The target was a metalloregulator ArsR/SmtB family transcription factor.

Target sequence: MDAHQVFSVLANETRLRCLNLVLRYDEICVCELVDTLGISQPTVSKALSALKQAGILADRRDARWTYYRKNPAMPEWIGAIVSSTLRHLRHLEPYRGDSDRFVPQMAMGGGGKCAV

Starting nanobody (numbered sequentially, not by an antibody scheme): DVQLVESGGGSVQAGGSLRLSCAASGKTLSDYVMGWFRQAPGKEREGVAAGVSKGGRTYYADSVKGRFTVSLDNAENTVYLQMNSLKPEDTALYYCAAVRIRGGILLKDEDFDYWGQGTQVTVSS

Structure prediction before any mutation:
Amino acid sequence: MDAHQVFSVLANETRLRCLNLVLRYDEICVCELVDTLGISQPTVSKALSALKQAGILADRRDARWTYYRKNPAMPEWIGAIVSSTLRHLRHLEPYRGDSDRFVPQMAMGGGGKCAV
Amino acid sequence: DVQLVESGGGSVQAGGSLRLSCAASGKTLSDYVMGWFRQAPGKEREGVAAGVSKGGRTYYADSVKGRFTVSLDNAENTVYLQMNSLKPEDTALYYCAAVRIRGGILLKDEDFDYWGQGTQVTVSS
Repeated sequence: MDAHQVFSVLANETRLRCLNLVLRYDEICVCELVDTLGISQPTVSKALSALKQAGILADRRDARWTYYRKNPAMPEWIGAIVSSTLRHLRHLEPYRGDSDRFVPQMAMGGGGKCAV
Repeated sequence: DVQLVESGGGSVQAGGSLRLSCAASGKTLSDYVMGWFRQAPGKEREGVAAGVSKGGRTYYADSVKGRFTVSLDNAENTVYLQMNSLKPEDTALYYCAAVRIRGGILLKDEDFDYWGQGTQVTVSS
């Protein structure tokens, strides 16, 4: 993926909000993002898909749920851009408020609440 | 590291109530998800209830919903499990457990890092 494609992916508030929460909380499900951000599930899913396609996030399926996390194969130069950006954004709204509102979904496995 | 010490277990007649306490030391509960688990003789340990002080969210297994209440006291660094309308099938060794707040937490043994020694609850018919 070339540089302008990476910056184009990051030039979106919804994608940055998703990215901030996923990287802050290790691994996160779509329903936790929907709950925290107050954004529709289709919009959140599109944002996560774009970040996955850019090689920034990776997904993991566990029966009925999809979880997103930092892509362990993310190129170092992309990782540096993401880290520097989020270090600044964490002090700014809406990113600070997003982190403050985050509450984990404590489902008893197979509950279906984090299904995509 | 977090150390957890349960108390409040005992024997009670069916329909009775007990309140379990779990005192934490080493770290403040505000950064943790606190869970209650139980293990009946000959059975797998199962998640019963969980709570997080951030946002006040709680979760209950279907078998205890409406009867058990989890609450957290950040000032005393203690989590409570109020158990009402107790049944003989609630008889078990009850454990307090903790894990740092993250996404994707399930109320399962493998998701929790810190464990108490357990306190026995016995409900006679």

All structures and effects on binding described here are a computational model's best guesses, not measurements.

## Trial 1: Y59V

Here Y59V raised predicted binding far above that of the starting design. In the binder's CDR2, Tyr59 had lain against target Met106, Ala107 and Met108 and hydrogen bonded to the Met108 backbone. Valine gave up that bond and the alanine contact but still touched both methionines, which suit a small hydrophobic partner.

Meanwhile, binder Ile105 in CDR3 gained backbone hydrogen bonds with target Gln105 and Ala107. Removing the bulky ring may have let this target loop settle alongside CDR3. Y59V was carried forward.

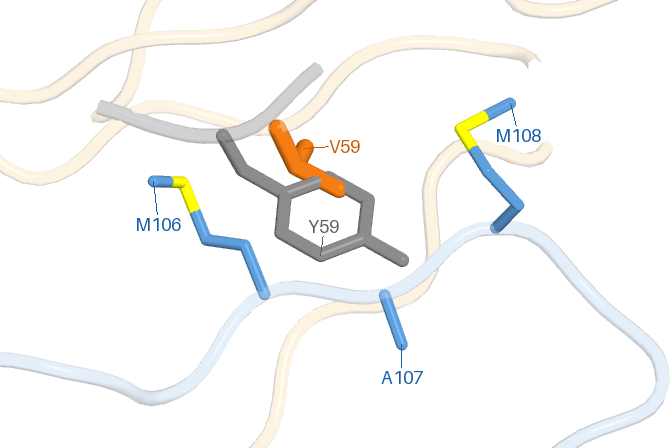
Y59V beside target Met106, Ala107 and Met108, with the old side chain in gray, the new one in orange and target residues in blue. Throughout, dashed lines are the polar contacts of just the one model drawn; the description keeps to bonds found in a majority of the models.

## Trial 2: L106P

In the L106P variant, predicted recognition of the target was far poorer than in the best design so far. The binder's Leu106, in CDR3, had contacted target Ala107 and Lys113, whereas the variant could not be placed reliably. Proline shortens the hydrophobic reach, removes the backbone NH and restricts the chain, any of which could have mattered next to the backbone bonds of binder Ile105.

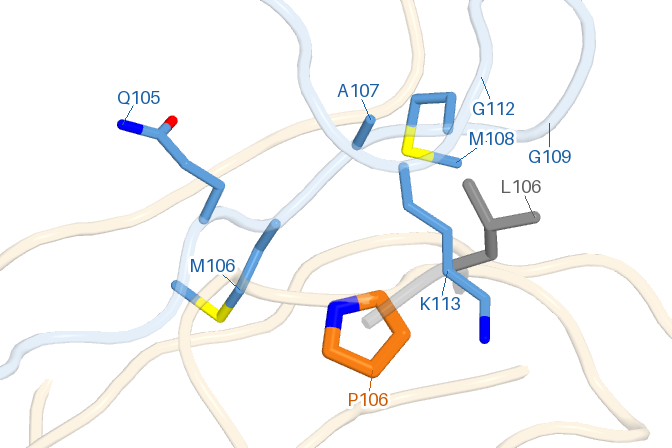
L106P overlaid on the earlier pose, near target Ala107, Met108 and Lys113.

## Trial 3: G104D

Introducing G104D into the binder sharply lowered its predicted affinity. The backbone of Gly104, in CDR3, had hydrogen bonded to target Glu32, and no dependable complex emerged with aspartate. A carboxylate here would probably repel that glutamate, and the loop may also have needed glycine's flexibility.

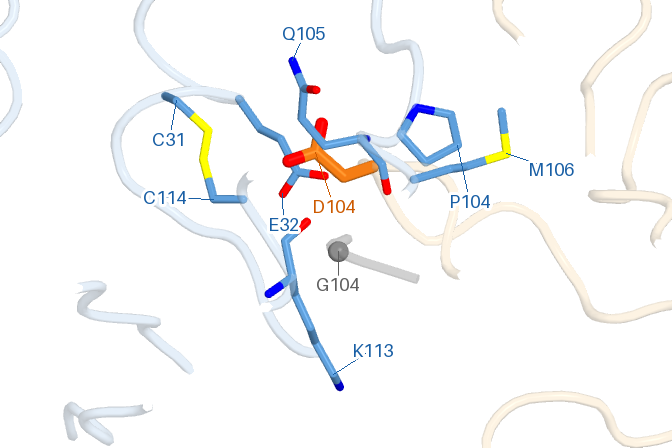
G104D overlaid on the earlier pose, near target Cys31, Glu32 and Pro104.

## Trial 4: G103K

The G103K variant was predicted to bind the target far worse. Binder Gly103, also in CDR3, had formed main-chain hydrogen bonds with target Tyr25 and Glu27. With lysine, the binding mode became uncertain. A positive charge near a glutamate looks attractive, but backbone pairing requires a close approach, and there may have been no room for a long side chain.

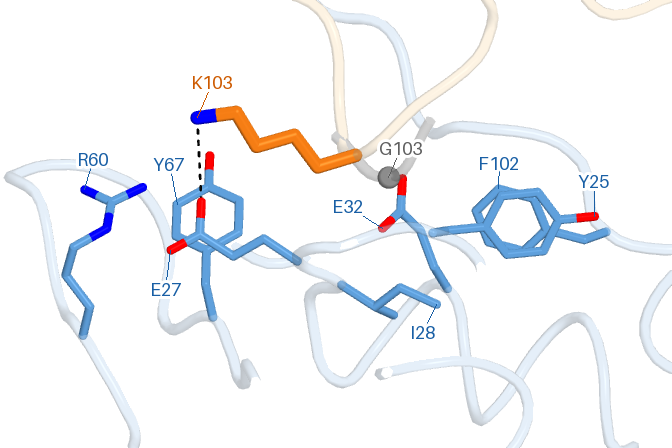
G103K among target Tyr25, Glu27, Glu32 and Arg60.

## Trial 5: G51D+I105Y

Set against the best design so far, G51D+I105Y was computed to bind much more weakly. Binder Gly51 in CDR2 had only grazed target Met106, while binder Ile105 had paired its backbone with target Gln105 and Ala107. The variant gave no trustworthy arrangement. Aspartate might have been poorly accommodated beside methionine, or tyrosine might have crowded the paired backbones, but the trial could not separate the two substitutions.

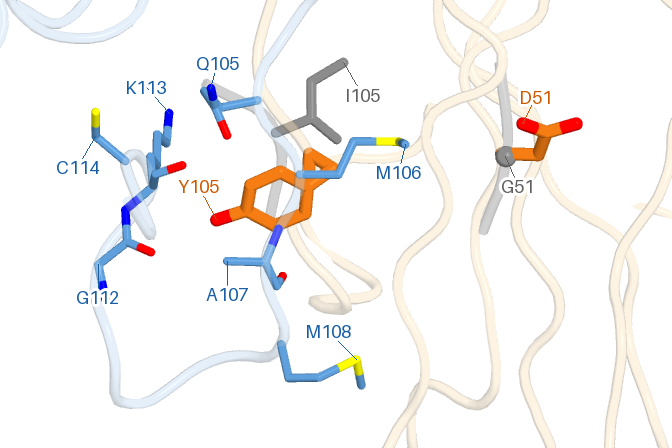
G51D+I105Y overlaid on the earlier pose, near target Gln105, Met106 and Ala107.

## Trial 6: G103N

G103N strongly disfavored complex formation in the model. The backbone bonds from binder Gly103 to target Tyr25 and Glu27 gave way to an unresolved interface. Asparagine is neutral and can adopt some backbone angles typical of glycine, so this result suggested that the trouble at this position went beyond lysine's charge and length.

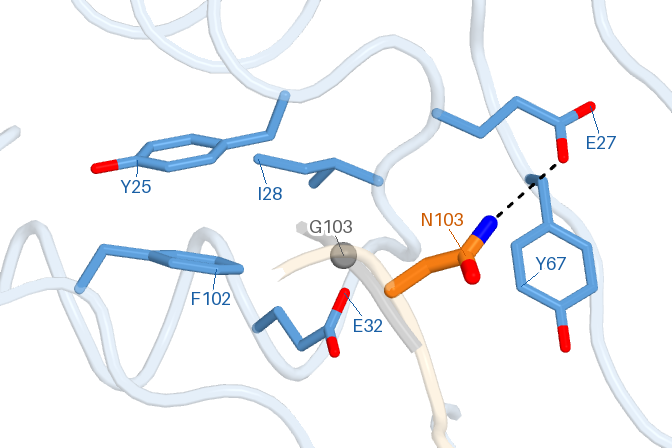
G103N beside target Tyr25, Glu27 and Ile28.

## Trial 7: G103R

Here G103R greatly lowered predicted binding. Arginine could in principle have formed a salt bridge with target Glu27 or Glu32, but no convincing complex replaced the one in which binder Gly103 paired with target Tyr25 and Glu27. As with lysine and asparagine, space or backbone geometry seemed the likely obstacle.

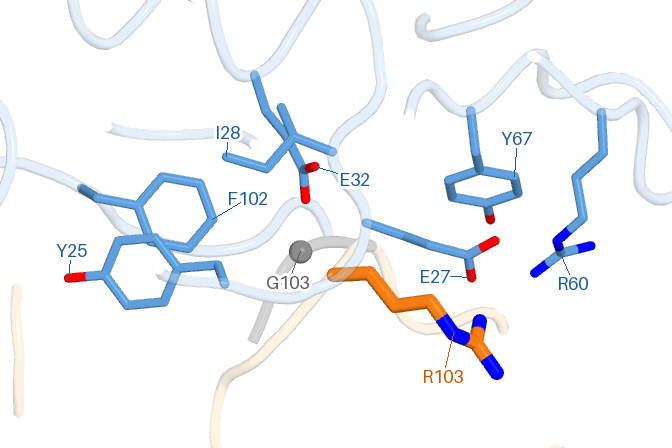
G103R among target Tyr25, Glu27, Glu32 and Tyr67.

## Trial 8: G103P

In the G103P variant, modelled recognition of the target was much poorer. This time the contacts could be read: binder Pro103 rested against target Tyr25 and Phe102, but glycine's backbone bonds to target Tyr25 and Glu27 were gone. Binder Lys54 in CDR2 also lost its hydrogen bonds to the backbones of target Ser99 and Phe102, along with its contact with Asp100.

Proline has no NH to donate, and its new packing apparently could not make up for a disturbance that reached a second binder loop.

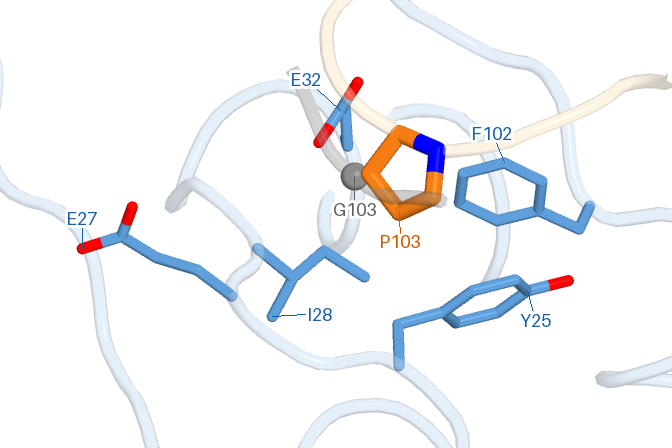
G103P beside target Tyr25, Glu27 and Phe102.

## Trial 9: I101T

Introducing I101T into the binder cut its expected affinity severely. Ile101 in CDR3 had nestled against target Tyr25, Phe102 and Pro104, a largely nonpolar patch of rings. The threonine variant had no well-defined placement. Threonine keeps isoleucine's branching but is smaller and carries a hydroxyl, so it probably covered that patch poorly.

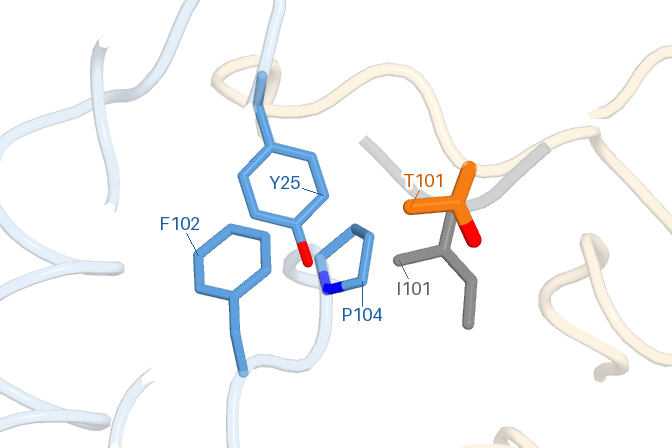
I101T facing target Tyr25, Phe102 and Pro104.

## Trial 10: I101R

The I101R variant bound the target far worse in the prediction. No reliable contacts replaced those of binder Ile101 with target Tyr25, Phe102 and Pro104. Arginine offers length, but its charge is costly to bury. Together with threonine, it suggested that this patch preferred a well-fitted hydrophobic side chain. The best design so far still carried only Y59V.

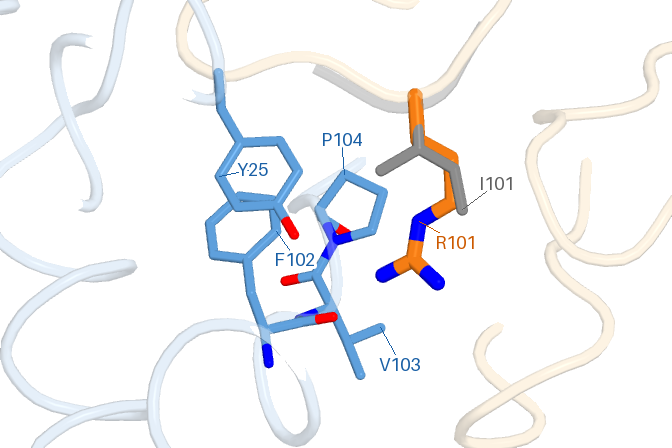
I101R overlaid on the earlier pose, facing target Tyr25, Phe102 and Pro104.

## Trial 11: G51S

Compared with the best design so far, the G51S variant was predicted to bind more tightly. Binder Ser51 only brushed target Met106, as glycine had, and the changes appeared elsewhere. Binder Leu106 gained packing against target Asp62, and binder Lys108 formed a salt bridge with the same aspartate. Less favorably, binder Arg102 came near the similarly charged target Arg60, and binder Lys54 lost contact with target Asp100.

Serine's own contacts did not explain the gain, though it may have subtly changed how CDR3 sat. G51S was kept alongside Y59V.

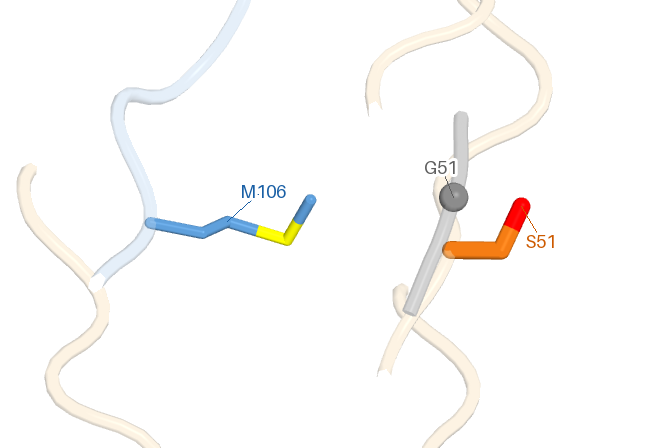
G51S next to target Met106.

## Trial 12: I105S

I105S was predicted to disfavor complex formation heavily. Binder Ile105 had hydrogen bonded to target Gln105 and Ala107 through its backbone. Serine has the same backbone groups, yet the variant found no credible fit. Isoleucine's branched, hydrophobic side chain favors an extended chain and may have held those groups in position.

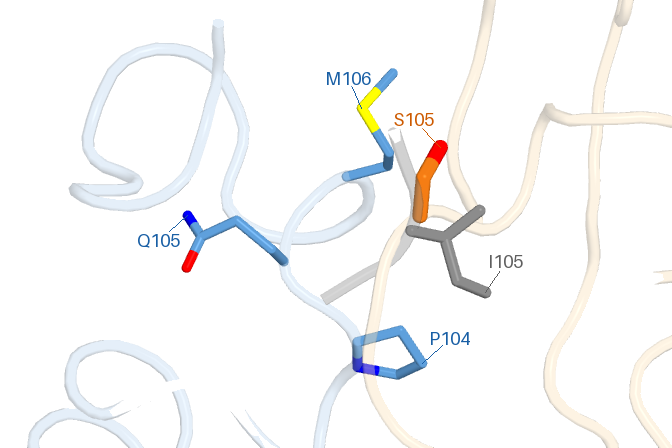
I105S beside target Pro104, Gln105 and Met106.

## Trial 13: V33I

Here V33I lowered computed binding, though less drastically than the earlier losses. Binder Val33 in CDR1 had lightly touched target Pro104 and Met106, whereas isoleucine pressed against Pro104 alone. Binder Arg57 lost a hydrogen bond to the backbone of target Val103, and the binder's Gly104 backbone lost one to target Tyr67.

Binder Arg102 also moved away from target Arg60, but any relief of repulsion was evidently insufficient. The extra carbon may have nudged the surfaces out of alignment, and Val33 was retained.

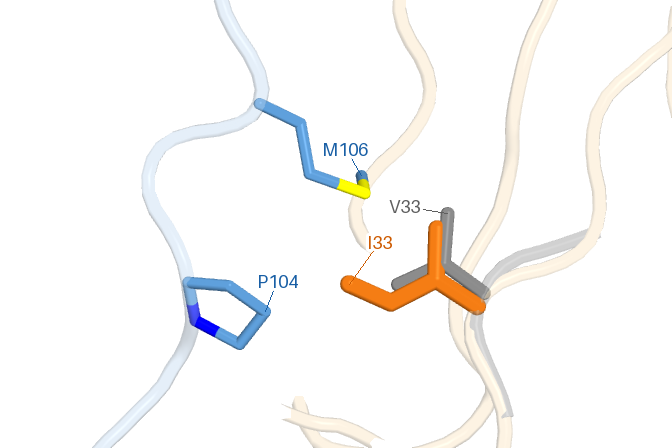
V33I beside target Pro104 and Met106.

## Trial 14: L107M+E110S

In the L107M+E110S variant, predicted recognition of the target was better. Both substitutions lay in CDR3. Binder Met107 leaned on target Met108, as leucine had, and neither glutamate nor serine at binder position 110 made a consistent target contact. Binder Ile105 gained packing against target Met106.

The more flexible methionine may have eased the fit, or removing a negative charge may have helped indirectly. Neither was tested alone, and both were carried forward.

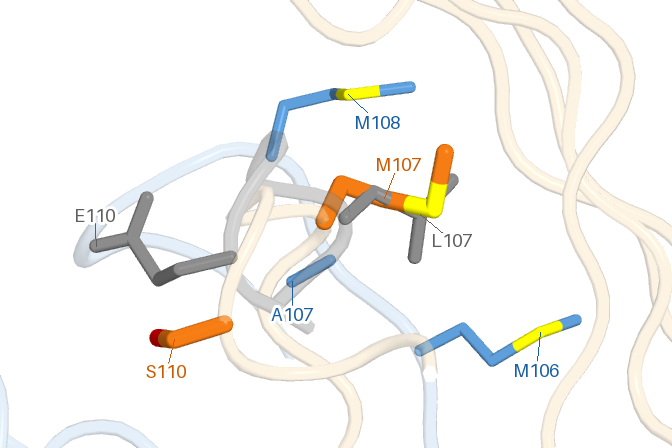
L107M+E110S with target Met106, Ala107 and Met108.

## Trial 15: G104E

Introducing G104E into the binder caused a large drop in modelled affinity. The Gly104 backbone had by now been hydrogen bonding to both target Glu32 and Tyr67, and the glutamate variant could not be positioned with confidence. This echoed G104D. Since both replacements were acidic, charge repulsion could not be distinguished from a need for glycine itself.

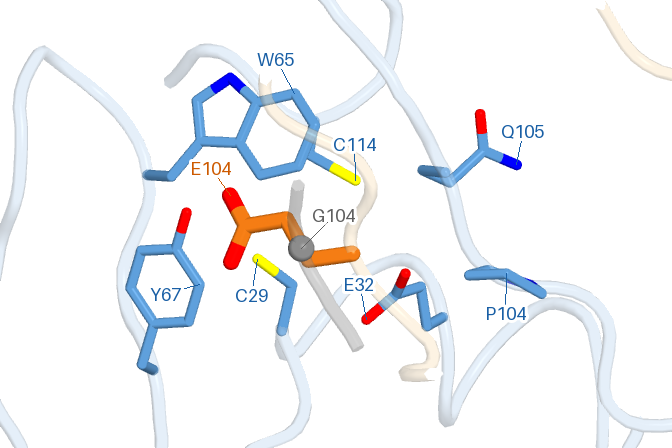
G104E overlaid on the earlier pose, near target Glu32, Trp65 and Tyr67.

## Trial 16: L106T

The L106T variant was expected to bind far worse than the best design so far. Binder Leu106 had sat against target Asp62, Trp65 and Tyr67 and shared a backbone hydrogen bond with target Gly109. With threonine, the complex was too uncertain to interpret. Like proline earlier, threonine is shorter than leucine and constrains the backbone differently, so lost hydrophobic reach or altered loop shape could account for both results.

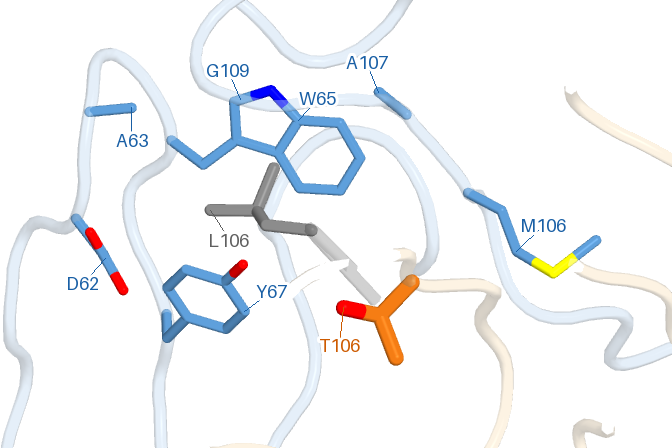
L106T overlaid on the earlier pose, near target Asp62, Trp65, Tyr67 and Gly109.

## The overall best design

The best design carried G51S+Y59V+L107M+E110S. It was predicted to bind far better than the starting nanobody, with a confidently modelled interface.

Final sequence: DVQLVESGGGSVQAGGSLRLSCAASGKTLSDYVMGWFRQAPGKEREGVAASVSKGGRTVYADSVKGRFTVSLDNAENTVYLQMNSLKPEDTALYYCAAVRIRGGILMKDSDFDYWGQGTQVTVSS

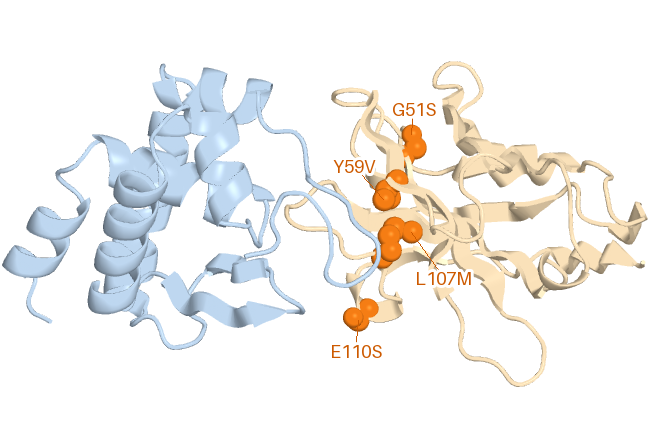
The whole final complex, with the target in pale blue, the binder in pale orange and the side chains of G51S+Y59V+L107M+E110S as orange spheres.

## What the target wanted

The predictions favored a CDR3 that combined backbone hydrogen bonds with hydrophobic packing. Binder Ile101 covered target Tyr25, Phe102 and Pro104, while binder Leu106 met target Asp62, Trp65 and Tyr67. Between them, binder Gly103 bonded to target Glu27, binder Gly104 to target Glu32 and Tyr67, and binder Ile105 to target Gln105 and Ala107. Binder Arg102 and Lys108 added salt bridges to target Glu27 and Asp62, respectively, although neither was varied.

Around that core, the target's Met106 to Met108 stretch favored nonpolar partners: valine over tyrosine at binder position 59, and methionine at 107, tested only together with Ser110. Nearby, the model preferred serine to glycine at binder position 51 and valine to isoleucine at 33. Binder Lys54 and Arg57, also never varied, hydrogen bonded to the target backbone between Ser99 and Pro104.

On the binder, the predictions argued against replacing Gly103, putting an acid at 104, making 101, 105 or 106 polar, or placing proline at 106. They favored leaving the segment from Ile101 to Leu106 intact and adjusting the residues around it.